The target is a peptidyl-prolyl cis-trans isomerase from a Gemmatimonadota bacterium, or possibly one domain of it. Such enzymes speed rotation about the peptide bond preceding proline.

Target sequence: MEFDATLDLDGPDLVRLDSGLRYLVLGEGTGEPAASGDQVEIRYTGWLTDGREFDSGSFPFALGGGGVIAGFDQGVEGMKVGERRTIVIPPELGYGETGAAGGLIPPGATLVFGIELTRITR

Starting binder, a 63-residue minibinder: SMSYQEKSDLIYELIQRIRALGPPPEIREVVDEYNSMLIISNMTEEELDEAIEELKELLKELQ

The site on the target combined strand residues (Tyr44, Phe54 through Phe59, Phe113), helix residues (Phe72, Tyr95) and loops (Gly66 through Ile69, Thr98 through Gly102, Leu104, Ile105). All structures and outcomes here came from computation, not from experiment. Each change was made to the running best, initially the starting binder.

The first design made the change Ser36→Pro in the binder's second helix. Ser36 had no dependable contacts, because the starting binder could not be placed reliably on the target. The variant was predicted to lower affinity. Its placement was also uncertain, so contacts could not explain the result, although proline lacks a backbone NH and tends to disrupt helices.

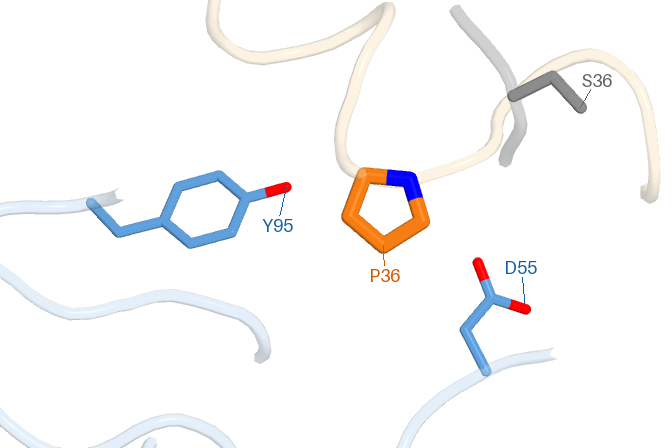
Ser36→Pro near target Asp55 and Tyr95, with the old binder laid onto the new pose; the old side chain is gray, the new one orange and target residues blue. In every panel, a dashed line is a polar contact in that particular model; the text goes by what most predictions agree on, which may be fewer bonds.

Ser36→His replaced the same serine, whose partners were still undefined. When it was modeled, the complex was stabilized, and this design became the running best. His36 hydrogen-bonded to the target's Tyr44 and Asp55 and packed against its Phe59. An imidazole offers both polar nitrogens and a flat face, which probably suited this mixed polar and aromatic patch.

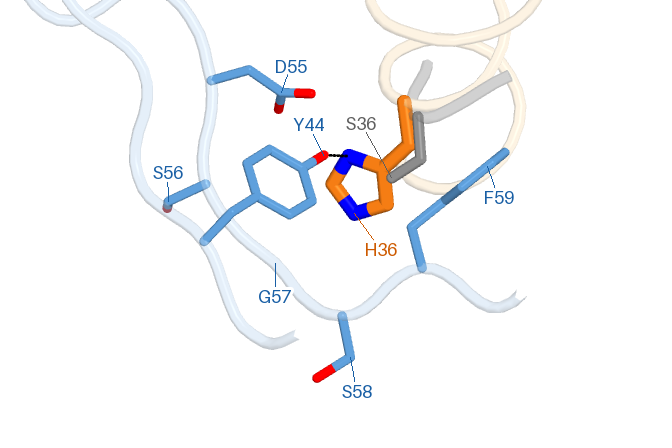
Ser36→His with target Tyr44 and Asp55 through Phe59.

Asn35→Met changed the neighboring binder residue, which had hydrogen-bonded to the target's Asp55. Against the running best, the computed outcome was strongly positive for binding, and the change was carried forward. Met35 only grazed the target's Phe54, Asp55 and Leu104, too little to explain so large a gain. A flexible, nonpolar side chain may have fitted this spot better, and methionine also favors helices more than asparagine does.

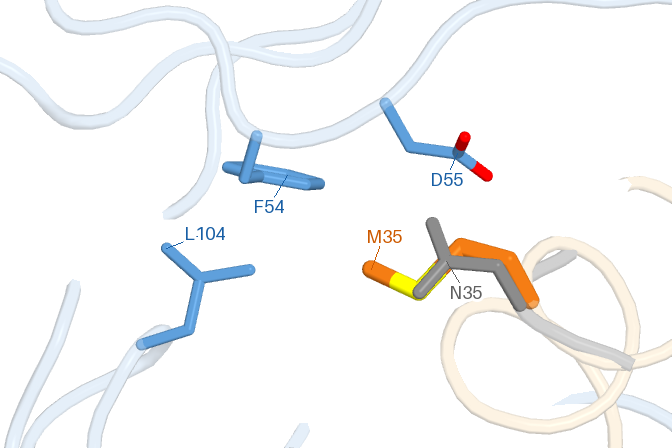
Asn35→Met with target Phe54, Asp55 and Leu104.

Asp9→Asn altered a residue in the binder's first helix that lay against the target's Gly102 and hydrogen-bonded to its backbone. The change likely made the binder neither tighter nor looser, by prediction, and was not kept. Asn9 made the same contacts, suggesting that the negative charge was dispensable.

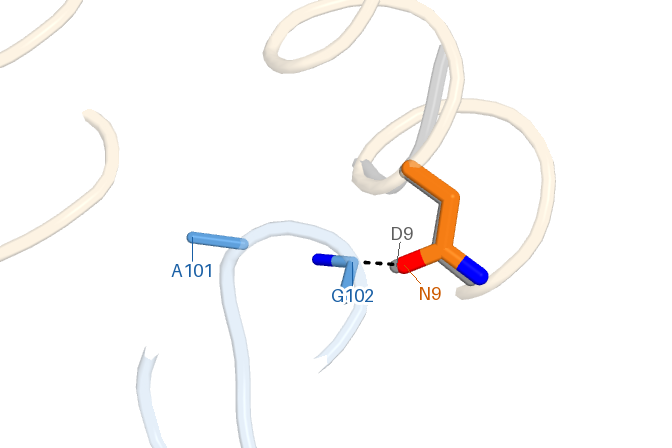
Asp9→Asn with target Ala101 and Gly102.

Leu38→Tyr involved a second-helix residue that packed against the target's Ala101 and hydrogen-bonded through its own backbone to the target's Tyr95. Checked in silico, it looked like a large downgrade in predicted binding. Tyr38 kept those contacts and added a hydrogen bond to the Ala101 backbone, so no lost contact accounted for the drop. The rigid ring may have been too bulky beside this loop.

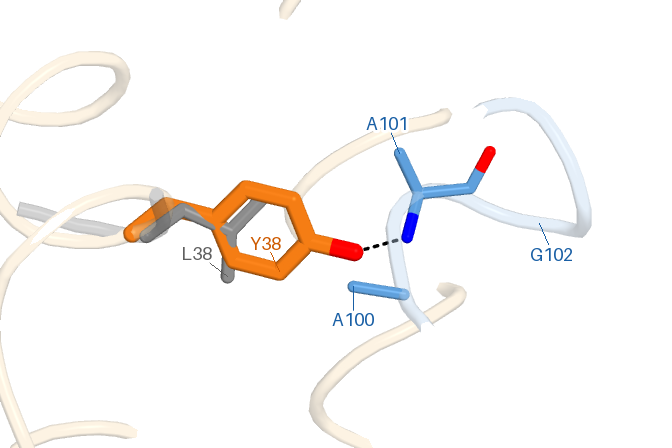
Leu38→Tyr with target Ala100, Ala101 and Gly102.

Glu46→Lys reversed a charge in the binder's third helix, at a position with no persistent contact with the target. The variant was predicted to preserve affinity, and the running best stood. Lys46 found no lasting partner either, which probably explained the indifference to charge.

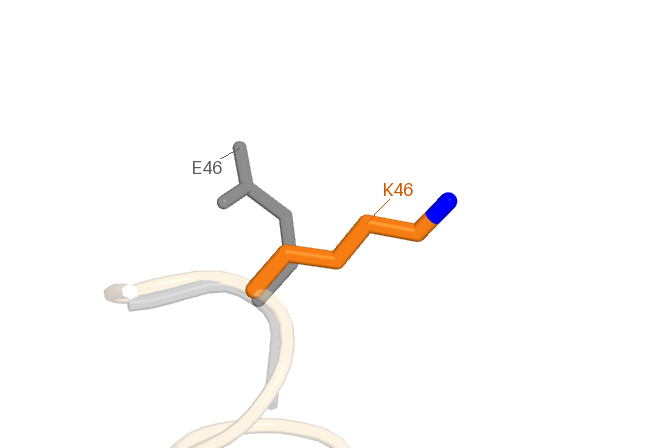
Glu46→Lys, with no target residue close enough to be drawn.

Tyr12→Val shortened a first-helix side chain that rested on the target's Ala101 and Leu104. When it was modeled, the complex was greatly destabilized. Val12 touched Ala101 and Gly102 but no longer reached Leu104. The binder's Met35 now packed against that leucine, yet apparently could not make up for the broad ring that had covered the loop.

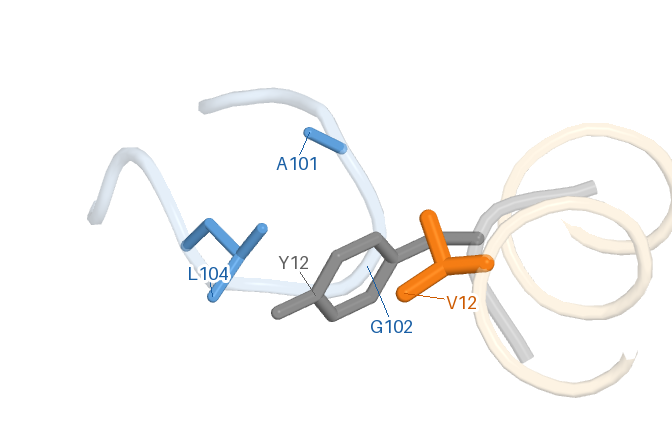
Tyr12→Val with target Ala101, Gly102 and Leu104.

Lys56→Glu reversed another third-helix charge, again where the binder had no consistent contact with the target. The computed outcome was flat for binding, and the change was left out. Glu56 also stayed clear of the target, presumably too distant for its charge to matter.

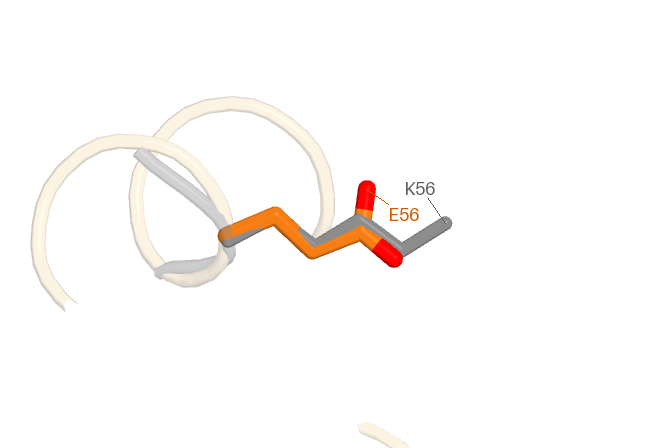
Lys56→Glu, with no target residue near enough to be drawn.

Met35→Asp replaced the methionine that brushed the target's Phe54, Asp55 and Leu104. The prediction was a much looser binder than the running best. The model no longer settled on a trustworthy arrangement, so no new contacts could be assigned. A carboxylate here would plausibly be repelled by Asp55 and poorly solvated beside the hydrophobic residues.

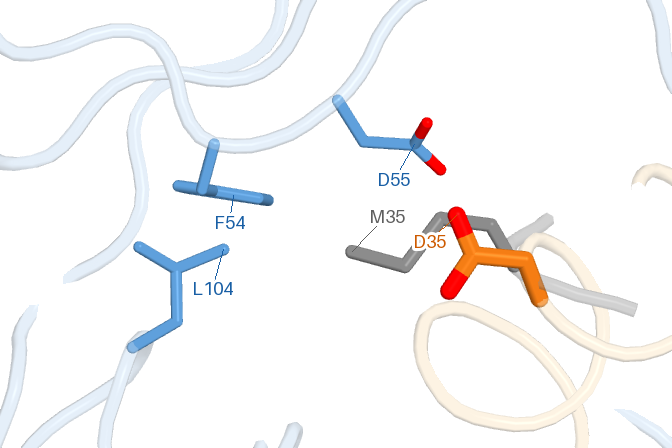
Met35→Asp with target Phe54, Asp55 and Leu104.

Ser8→Asn lengthened a first-helix residue that only just reached the target's Ala101. Checked in silico, it looked like an upgrade in predicted binding, and it joined His36 and Met35 in the running best. Asn8 hydrogen-bonded to the Ala101 backbone, and the binder's Ile39 gained packing against the target's Phe113. The longer amide probably spanned a gap that serine could not, perhaps seating the second helix better as well.

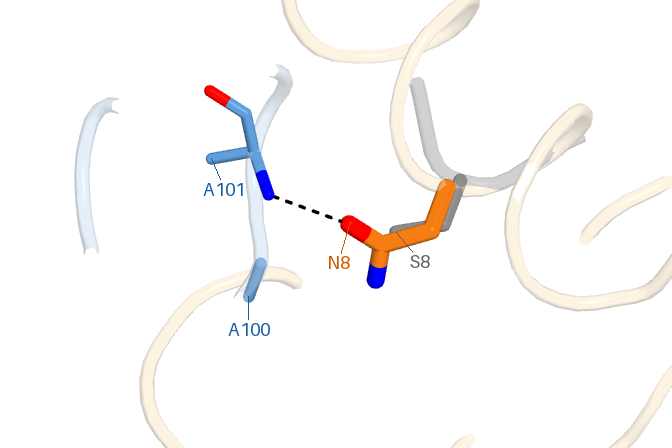
Ser8→Asn with target Ala100 and Ala101.

Leu38→Trp returned to the leucine that lay against the target's Ala101 and bonded through its backbone to Tyr95. The variant was predicted to lower affinity sharply. It could not be positioned on the target with any certainty. Taken with the tyrosine result, this suggested that the space beside the loop accepted leucine but not a large aromatic ring.

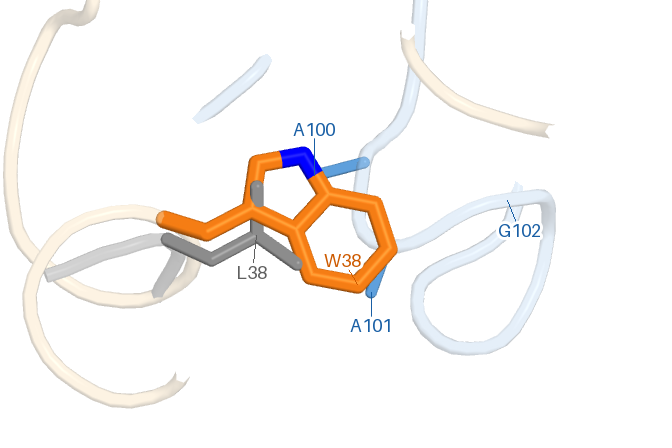
Leu38→Trp with target Ala100, Ala101 and Gly102.

Met35→Asn restored the starting residue at a position where methionine now packed against the target's Asp55. When it was modeled, the complex was markedly destabilized. Asn35 recovered its hydrogen bond to Asp55, while the binder's Asn42 lost its packing on the target's Gly67. As before, that hydrogen bond seemed to be worth less than methionine's fit, possibly because polar groups must shed water to pair up.

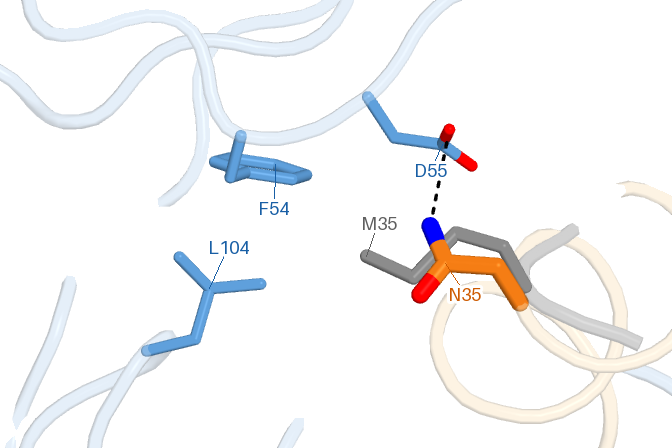
Met35→Asn with target Phe54, Asp55 and Leu104.

His36→Tyr exchanged the histidine that hydrogen-bonded to the target's Tyr44 and Asp55 and packed against Tyr44 and Phe59. The computed outcome was strongly negative for binding. Tyr36 kept the aromatic packing but not the hydrogen bonds; the binder's Met35 also lost its hold on Asp55, and its Ile39 on the target's Phe113. A ring alone was apparently insufficient, and the position seemed to need histidine's compact size and well-placed nitrogens.

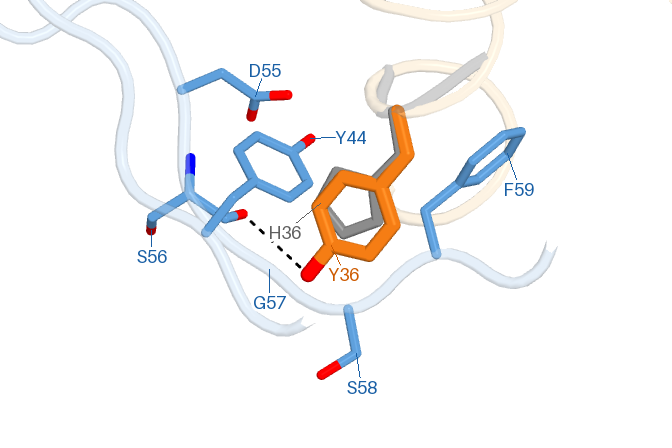
His36→Tyr with target Tyr44 and Asp55 through Phe59.

Ser41→Leu lay in the binder loop after the second helix, where serine skimmed the target's Phe59, Gly67, Val68 and Tyr95. The binder was predicted to be neither tighter nor looser, and serine stayed. Leu41 packed against Phe59, but the binder's Met35 lost its packing on the target's Asp55, and its Asn42 on Gly67 and Val68. The gain and the losses may have roughly canceled.

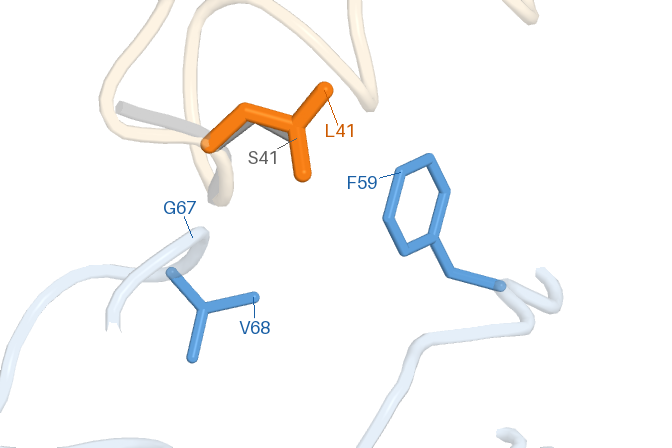
Ser41→Leu with target Phe59, Gly67 and Val68.

Met35→Tyr put a ring in place of the methionine resting on the target's Asp55. Checked in silico, it looked like a downgrade in predicted binding. Tyr35 packed against the target's Asp55 and Leu104 and hydrogen-bonded to the Phe54 backbone. However, the binder's His36 lost its packing on the target's Tyr44, and its Ile39 on Ile105 and Phe113. The ring may have gained its own contacts by levering the helix away from the pocket.

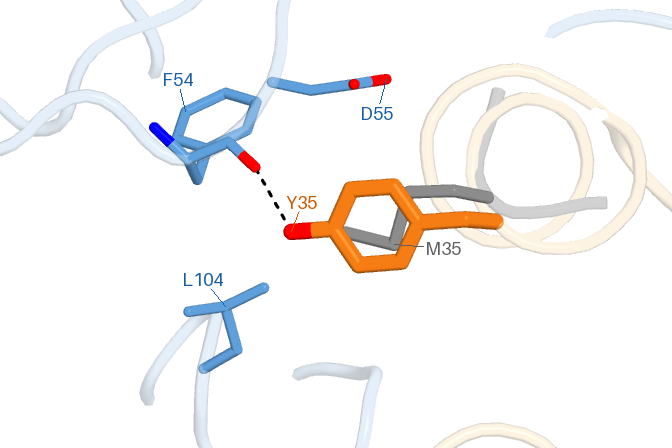
Met35→Tyr with target Phe54, Asp55 and Leu104.

Ser41→His revisited the loop serine that lightly touched the target's Phe59, Gly67, Val68 and Tyr95. The variant was predicted to lower affinity substantially. His41 packed against Phe59 and hydrogen-bonded to the Gly67 backbone, while the binder's Met35 and Ile39 lost their packing on the target's Asp55 and Phe113, respectively. Both larger residues tried here thus seemed to disturb their neighbors, though the contacts did not clearly show why histidine cost so much more than leucine.

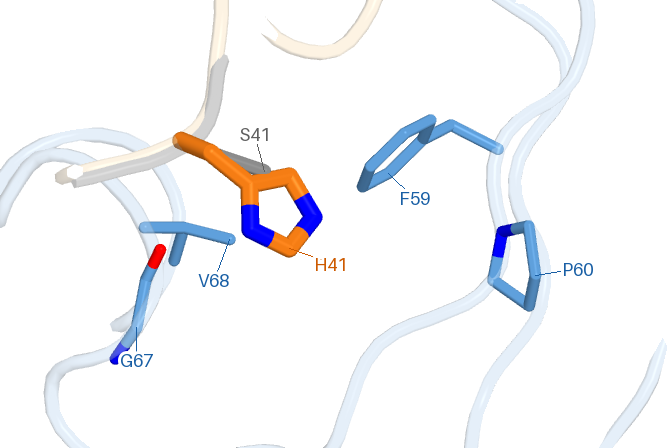
Ser41→His with target Phe59, Pro60, Gly67 and Val68.

Asn42→Phe changed a binder loop residue that hydrogen-bonded to the backbone of the target's Gly66 and Val68, paired backbone to backbone with Gly67, and packed against Gly67 and Val68. When it was modeled, the complex was destabilized. Phe42 retained the backbone pairing and packed against the target's Ile69 and Tyr95, but the bonds to Gly66 and Val68 vanished, as did the binder's Ile39 contact with the target's Phe113. The exposed backbone of this loop was probably better served by an amide than by a hydrophobic ring.

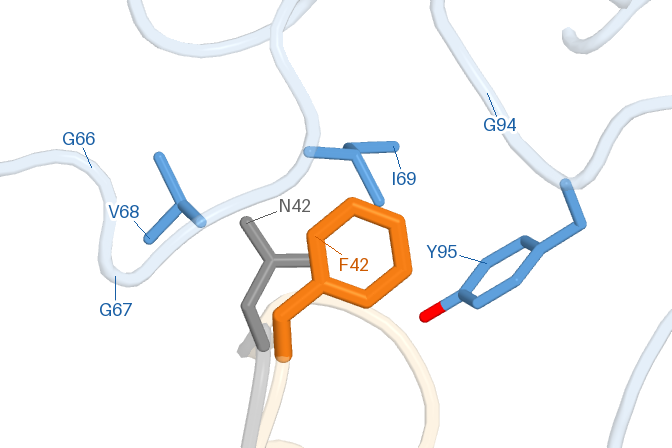
Asn42→Phe with target Gly66 through Ile69, Gly94 and Tyr95.

The best design overall was Ser8→Asn/Asn35→Met/Ser36→His. It was predicted to bind far better than the starting binder, and its interface was modeled with confidence.

Final binder: SMSYQEKNDLIYELIQRIRALGPPPEIREVVDEYMHMLIISNMTEEELDEAIEELKELLKELQ

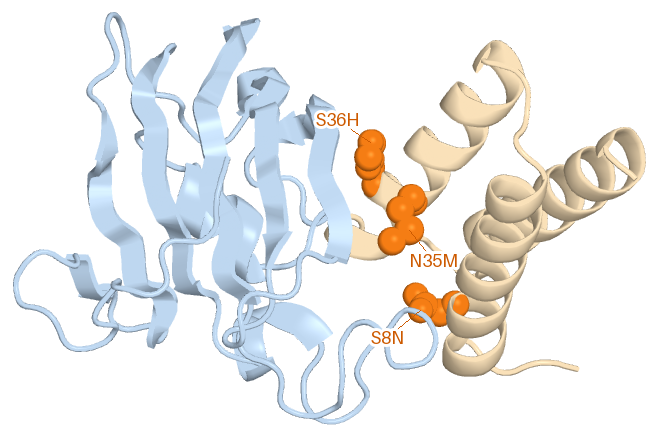
The whole final complex, with the target pale blue, the binder pale orange and side chains that differ from the start as orange spheres.

For this target, the predictions favored an interface centered on the binder's second helix. They favored histidine at 36, bonding to the target's Tyr44 and Asp55, flexible nonpolar methionine at 35, and leucine at 38 against the target's Ala101. The binder's Met37, Ile39 and Ile40 were never varied but supplied hydrophobic packing: Met37 on the target's Phe59, Ile39 on Phe54, Asp55, Ile105 and Phe113, and Ile40 on Tyr44, Phe59, Val68 and Phe72.

At the flanks, the predictions favored small polar side chains facing the target's loop backbone: asparagine at binder positions 8 and 42, and aspartate or asparagine at 9. Position 12 did better with a large ring reaching the target's Leu104. Serine sufficed at 41, and charge reversals at 46 and 56 made no appreciable difference.

The predictions argued against short polar or acidic residues and tyrosine at 35, proline or tyrosine at 36, large aromatics at 38, valine at 12, histidine at 41 and phenylalanine at 42. They favored keeping the surrounding packing intact over adding a hydrogen bond or a bigger side chain at its expense.